Engineer: The target is a multi-ubiquitin domain-containing protein from an unclassified Rhizobium.

Target sequence: MTETGTANEHGNEKEQAMTRHLENADGQGQILIGERLSPVAYQVSVEEIDGRYQASVSLHAPRDWLLKQGFKSRATLILANGDRTDVGHDGPVDIGDNVSVILSGAPQSFDDQASLVEKFPELKLGEA

Starting minibinder: SREAERLYREFYENYFLRLIDILENGGVSRDEAEDIYFLFHSSFFVYVDKIKDEDPEILRRLKGLYRFFREFFRERYPGFFLEDLQ

In silico complex, binder last:
């Protein structure tokens, strides 16, 4: 992003994206692949977009572990609050040389901070 | 980044594989040892993503994570703690 801002014509910034990254947090939950339930650490990334919040979950899993469990493209992540959400990898999990594969959930939108923290109590946004 | 992957692979070969051996020598089944390895793996990348510059401190934090797992499992698997980890 070597961008460069000729600020004069666009003002000084903070302009474009109505997106603002607010927080990353980590949680511990369980992932279900096939019939096997395994403990896992995951991350929650929160953005504020157009005055609302969007949260995404992701986790790293060993490629060989996924293949051994029969992973195809999706698994169920059980969040720290007990809720279940789908996570997956776009495309096949190749046999290439990467040792780690990122599984991600679809972004979830929230109208306010209270509902966001109810879903992801590991966030500290409400801490003051 | 590529430095994080290189550090992970180096740490995998020198420390993660040893963790699996230590767990199995302590009586943990292979399936349980692999679950512990998976949890360690996922937790490791949480640390790597938090430590942006991939600075030399990553190894020290990974050693701290290893000690945390050792203590966490001490009470669940009493035979896991082994004198041999010294």
């Amino acid at each position: 992003m070597t961008e460069t801002g000729t600020a004069n014509e666009h003002g000084n910034e903070k302009e474009q994206a109505m997106t603002r990254h607010l927080e990353n947090a980590d949680g511990q939950g369980q992932i279900l692949i096939g019939e096997r339930l395994s403990p896992v650490a995951y991350q929650v990334s929160v953005e504020e977009i157009d005055g609302r919040y969007q949260a995404s979950v992701s986790l790293h899993a060993p490629r060989d572990w996924l293949l051994k469990q029969g992973f195809k493209s999706r698994a169920t992540l059980i969040l720290a609050n007990g809720d279940r959400t789908d996570v997956g990898h776009d495309g096949p999990v190749d046999i290439g040389d990467n040792v780690s594969v990122i599984l991600s959930g679809a972004p979830q939108s929230f109208d306010d901070q209270a509902s966001l923290v109810e879903k992801f109590p590991e966030l500290k946004l409400g801490e003051a | 980044s590529r430095e994080a992957e290189r550090l992970y692979r180096e740490f995998y070969e020198n420390y993660f594989l040893r963790l699996i051996d230590i767990l199995e020598n302590g009586g943990v089944s292979r399936d349980e040892a692999e679950d512990i390895y998976f949890l360690f793996h996922s937790s490791f990348f949480v640390y790597v993503d938090k430590i942006k510059d991939e600075d030399p401190e990553i190894l020290r934090r990974l050693k701290g994570l290893y000690r945390f797992f050792r203590e966490f499992f001490r009470e669940r698997y009493p035979g896991f703690f082994l004198e041999d980890l010294q």

Analyst: All structures and outcomes here are computed predictions, judged at the interface rather than measured.

Engineer: The binder's His41, on helix 2, lies against target His60, Ala61 and Pro62 and hydrogen-bonds to Ser100. Would you expect His41Ala to destabilise the complex?

Analyst: Yes, it is predicted to be less stable, so the starting design remains the baseline. No reliable pose emerges, but alanine presumably leaves a gap and gives up the hydrogen bond.

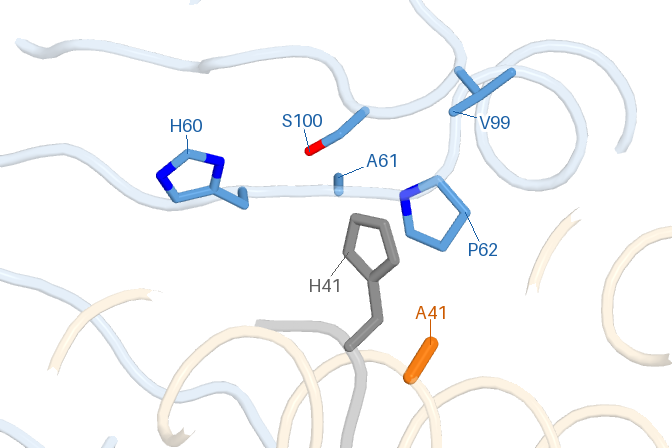
His41Ala, with the old side chain gray, the new one orange, and target His60, Ala61, Pro62 and Ser100 blue. These views use one predicted model apiece and draw its polar contacts as dashes; the text goes by what most predictions agree on, which may be fewer bonds.

Engineer: Binder Val46, on the same helix, touches target Asp26 and Gln43. Does Val46Leu hold the target more firmly?

Analyst: Yes, more firmly in the prediction, and this becomes the baseline. Leucine rests on target Ala41 and Tyr42 instead, so its extra reach may find a better nonpolar fit.

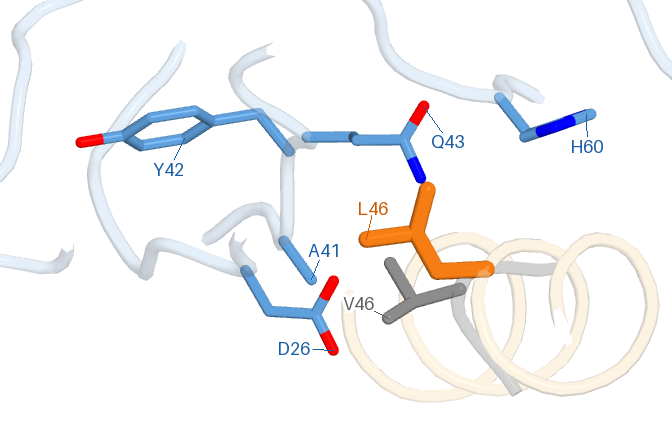
Val46Leu beside target Asp26, Ala41, Tyr42 and Gln43.

Engineer: On helix 2, Glu34 forms salt bridges with target Arg36 and Lys68 and touches Trp65, while binder Phe45 meets target His60 and Ser100. Is the binder worse after Glu34Trp with Phe45Gln?

Analyst: Yes, it is predicted to bind far worse, with no dependable pose. Losing either the charge pairing or the aromatic packing could be responsible.

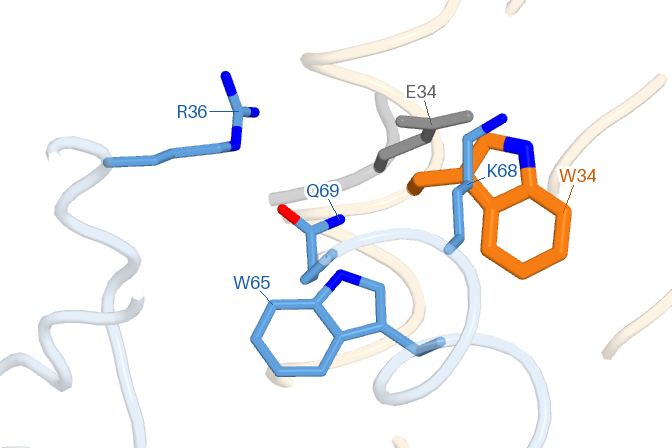
Glu34Trp near target Arg36, Trp65 and Lys68.

Engineer: Could His41Leu boost predicted binding, replacing the ring that sits against target His60, Ala61, Pro62 and Ser100?

Analyst: No, it is predicted to reduce binding. The binder's placement is uncertain, but nonpolar bulk seems a poor substitute for a flat ring that can hydrogen-bond.

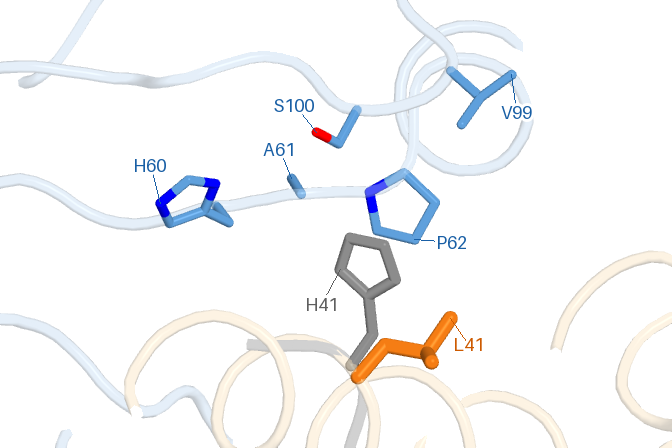
His41Leu among target His60, Ala61, Pro62 and Ser100.

Engineer: Binder Ser43, on helix 2, only grazes target Ala41. Would Ser43Lys destabilise the complex?

Analyst: No, the modelled complex is much more stable, and the edit joins Val46Leu in the baseline. Lysine reaches far enough to hydrogen-bond to target Gln28. The binder's tail loop also engages: Phe80 meets target Trp65, and binder Leu82 contacts target Asp64, with a backbone hydrogen bond. Both sites may contribute.

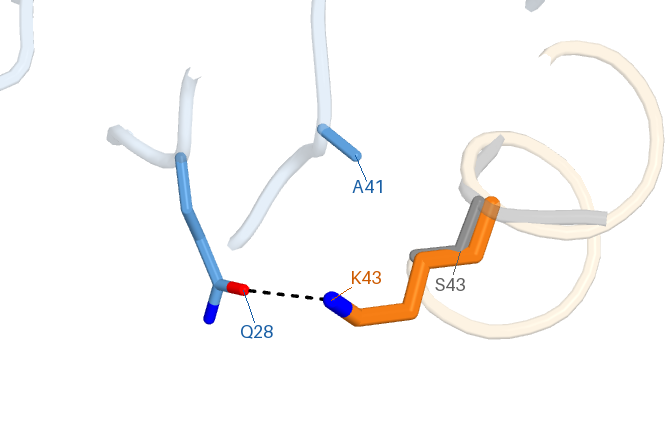
Ser43Lys with target Gln28 and Ala41.

Engineer: Binder Phe45 leans on target His60 and Ser100, while Arg67, on the binder's helix 3, has no lasting target contact. Does Phe45Tyr with Arg67Asp give a firmer hold?

Analyst: No, the modelled hold is weaker. Tyrosine keeps the same partners and Asp67 finds none, so the contacts don't explain the loss.

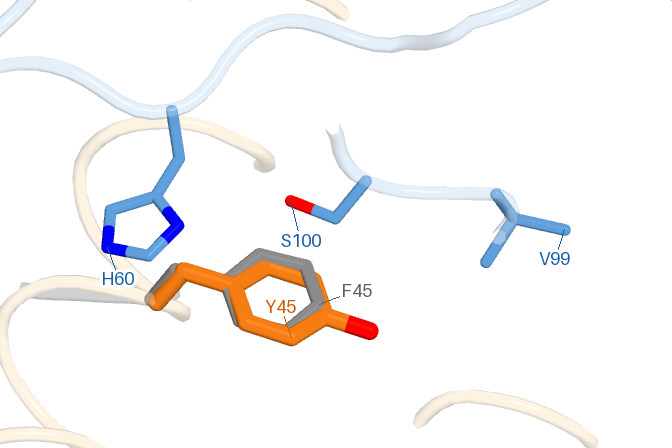
Phe45Tyr beside target His60, Val99 and Ser100.

Engineer: Binder His41 hydrogen-bonds to target Ser100, and Gly79, in the tail loop, has a backbone hydrogen bond with target Lys68. Do His41Trp and Gly79Ala together make a worse binder?

Analyst: Yes, predicted binding is far worse. Tryptophan keeps histidine's contacts and adds target Val99, but binder Ala79 loses its bond. Binder Asp31 and Phe80 lose packing, and Leu82 its backbone bond. Either edit might be unsettling the tail.

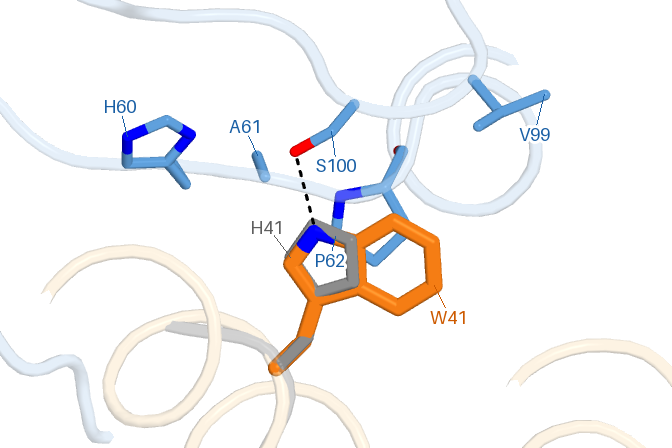
His41Trp among target His60, Pro62, Val99 and Ser100.

Engineer: Could Phe45Tyr alone strengthen predicted binding, where phenylalanine meets target His60 and Ser100?

Analyst: No, it is expected to weaken binding greatly. The ring keeps its neighbours, but the tail lets go of target Trp65 and Asp64. The added hydroxyl may be hard to accommodate, and the earlier paired design's loss need not come from Arg67Asp.

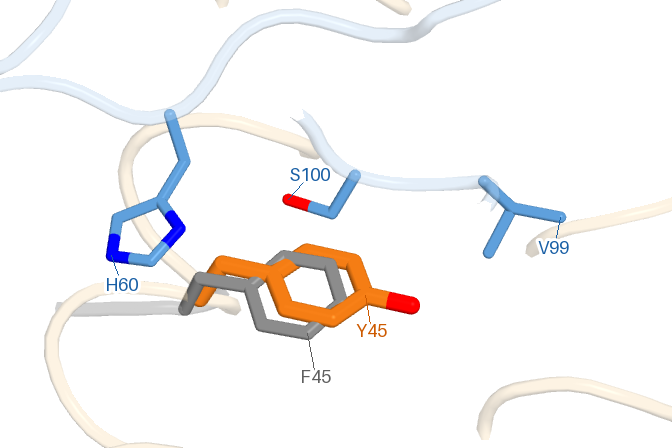
Phe45Tyr with target His60, Val99 and Ser100.

Engineer: Binder Asp49, on helix 2, hydrogen-bonds to target His60. Would you expect Asp49Glu to destabilise the complex?

Analyst: No, computed stability stays about the same, and the baseline keeps aspartate. The longer glutamate only brushes target His60, which suggests that this hydrogen bond adds little.

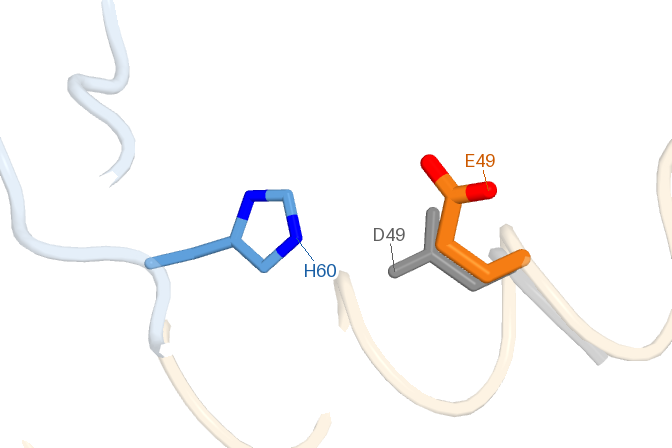
Asp49Glu next to target His60.

Engineer: Does Gly79Trp, at the glycine with a backbone bond to target Lys68, leave the target bound more firmly?

Analyst: No, far less firmly, as modelled. Tryptophan finds no stable partner, and the tail's contacts with target Asp64 and Trp65 disappear. Glycine may permit a loop shape that larger residues resist, which also fits the design containing Gly79Ala.

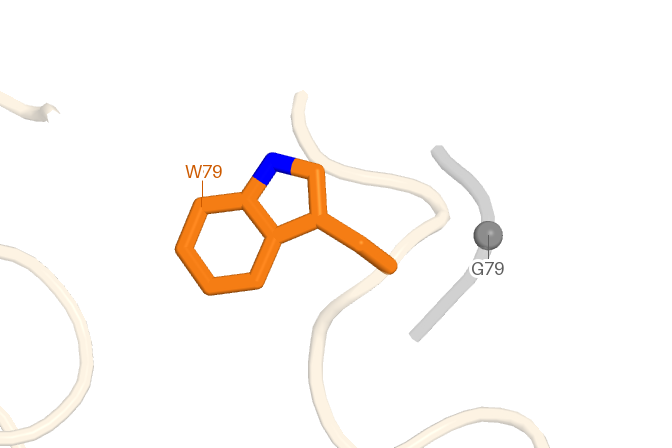
Gly79Trp, with the old binder laid onto the new pose and no target residue near enough to draw.

Engineer: Binder Leu46 rests on target Ala41 and Tyr42. Is the binder worse after Leu46Ile?

Analyst: No, it is expected to bind about the same, and leucine stays. Isoleucine touches the same residues, so this patch seems to tolerate different branching at the same size.

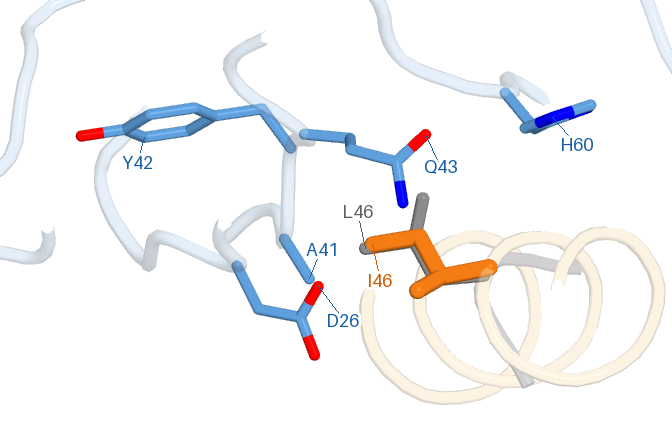
Leu46Ile beside target Ala41, Tyr42 and Gln43.

Engineer: Could His41Tyr raise predicted affinity, where histidine contacts target His60, Ala61, Pro62 and Ser100?

Analyst: No, computed affinity falls sharply. Tyrosine keeps those contacts, hydrogen bond included, and others appear, such as a salt bridge from binder Arg61 to target Asp26. However, binder Asp31, Glu34 and Asp35 lose packing against target Arg36, Trp65 and Ser38, respectively. The larger ring may shift the helix.

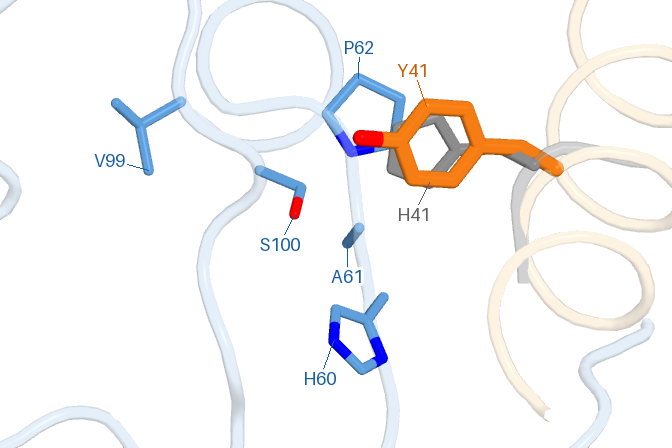
His41Tyr among target His60, Ala61, Pro62 and Ser100.

Engineer: Binder Lys43 hydrogen-bonds to target Gln28. Would Lys43Val destabilise the complex?

Analyst: Yes, the predicted loss is large. Valine just skims target Ala41, binder Glu34 and Phe80 come away from target Trp65, and binder Leu82 loses its backbone bond. Like serine, valine is probably too short to reach across, and its side chain cannot hydrogen-bond.

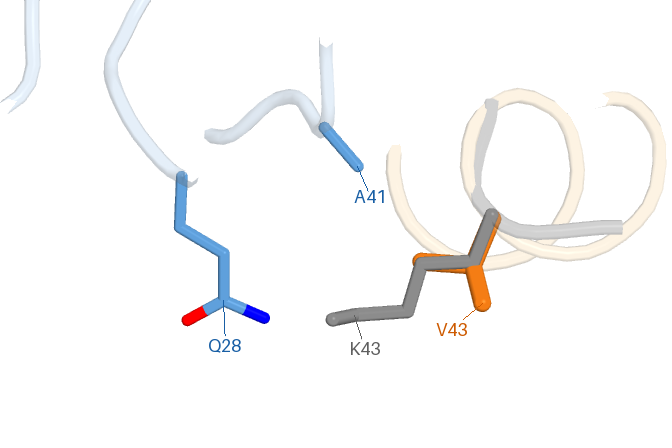
Lys43Val with target Gln28 and Ala41.

Engineer: Binder Ser42, on helix 2, sits against target Ala41 and hydrogen-bonds to its backbone. Does Ser42Phe tighten the hold?

Analyst: No, the predicted hold is far weaker, and no trustworthy pose results. Phenylalanine lacks the hydroxyl and is probably too bulky for such a close approach.

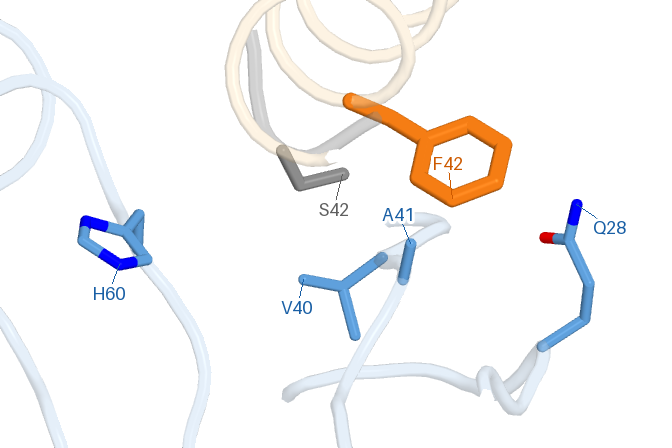
Ser42Phe near target Gln28, Val40, Ala41 and His60.

Engineer: Binder Ile22, on helix 1, has no consistent target contact. Phe38, on helix 2, nestles among target Ile31, Ile33, Val40, Ala61, Pro62 and Trp65. Is the binder worse after Ile22Arg with Phe38Ala?

Analyst: No, it is predicted to bind better, and both edits enter the baseline. Arg22 makes no steady contact either, and Ala38 keeps only target Pro62 and Trp65. Binder Asp35 gains a hydrogen bond to target Trp65 but leaves Pro39, binder Leu46 reaches target Gln43, and binder Glu34 loses target Arg36 and Trp65. A smaller side chain may let the helix settle differently, though neither edit can be credited alone.

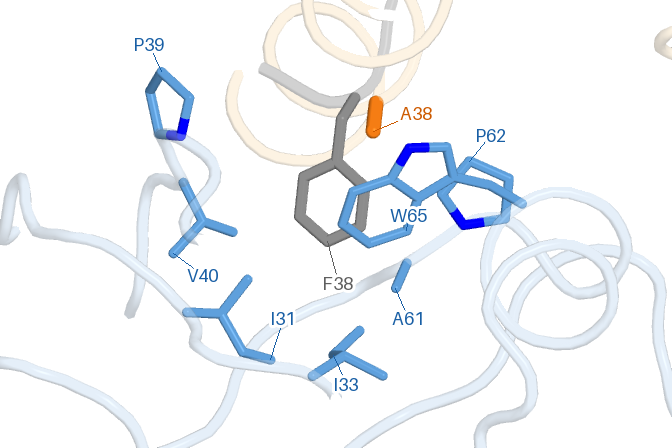
Phe38Ala facing target Ile31, Ile33, Val40, Pro62 and Trp65.

Engineer: Binder Lys50, on helix 2, forms a salt bridge with target Asp26. In the tail, Leu82 touches target Asp64, Leu67 and Ile95. Could Lys50Pro with Leu82Lys boost predicted binding?

Analyst: No, the pair is expected to reduce binding greatly. Neither new residue holds on to the target, and binder Phe80 leaves target Trp65, although binder Lys43 regains a bond to target Gln28 that the baseline has lost. Proline may distort the helix as well as removing a charge pair, and lysine may suit the nonpolar patch poorly. Their effects can't be separated.

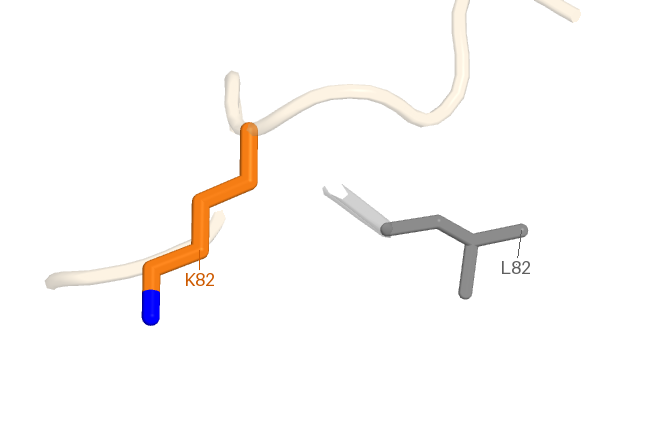
Leu82Lys, with the old binder laid onto the new pose and no target residue within drawing range.

Engineer: Which design comes out best overall?

Analyst: The one carrying Ile22Arg, Phe38Ala, Ser43Lys and Val46Leu. It is predicted to bind far better than the start, with a confidently modelled interface.

Its sequence: SREAERLYREFYENYFLRLIDRLENGGVSRDEAEDIYALFHSKFFLYVDKIKDEDPEILRRLKGLYRFFREFFRERYPGFFLEDLQ

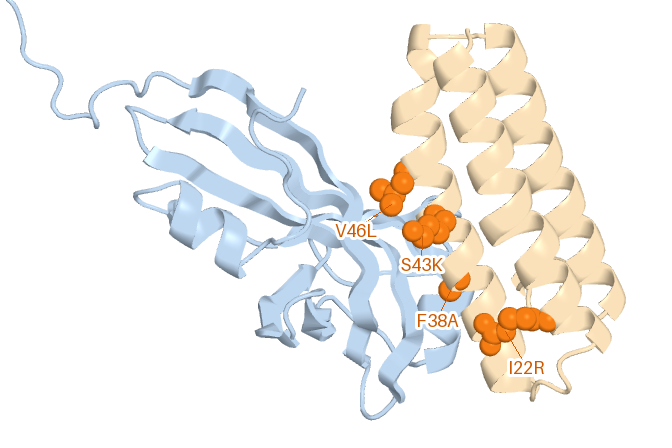
The final complex, with the target pale blue, the binder pale orange and the side chains changed from the start as orange spheres.

Engineer: What does this target want from a binder?

Analyst: The predictions favor an interface carried by helix 2. At its centre, binder His41 and Phe45 cover target His60 and Ser100, while the binder's small Ser42 bonds to the backbone of target Ala41. Binder position 46 suits leucine or isoleucine. Position 43 favors the long, charged lysine over serine or valine, although its bond to target Gln28 is absent from the best design and so may not be the whole reason.

Around that centre, the models favor complementary charges: binder Glu34, Asp35, Lys50 and Glu83 pair with target Lys68, Arg36, Asp26 and Arg63, respectively. In the tail they favor glycine at 79 and nonpolar Phe80 and Leu82, against target Trp65, Leu67 and Ile95. Binder position 49 accepts either acidic residue, and 38 can be alanine, at least alongside Ile22Arg.

The predictions argue against replacing binder His41, adding bulk at 42 or 79, or putting tyrosine at 45. They also discourage edits that loosen the tail, a feature of several of the largest predicted losses, even when the edited residue keeps its own contacts.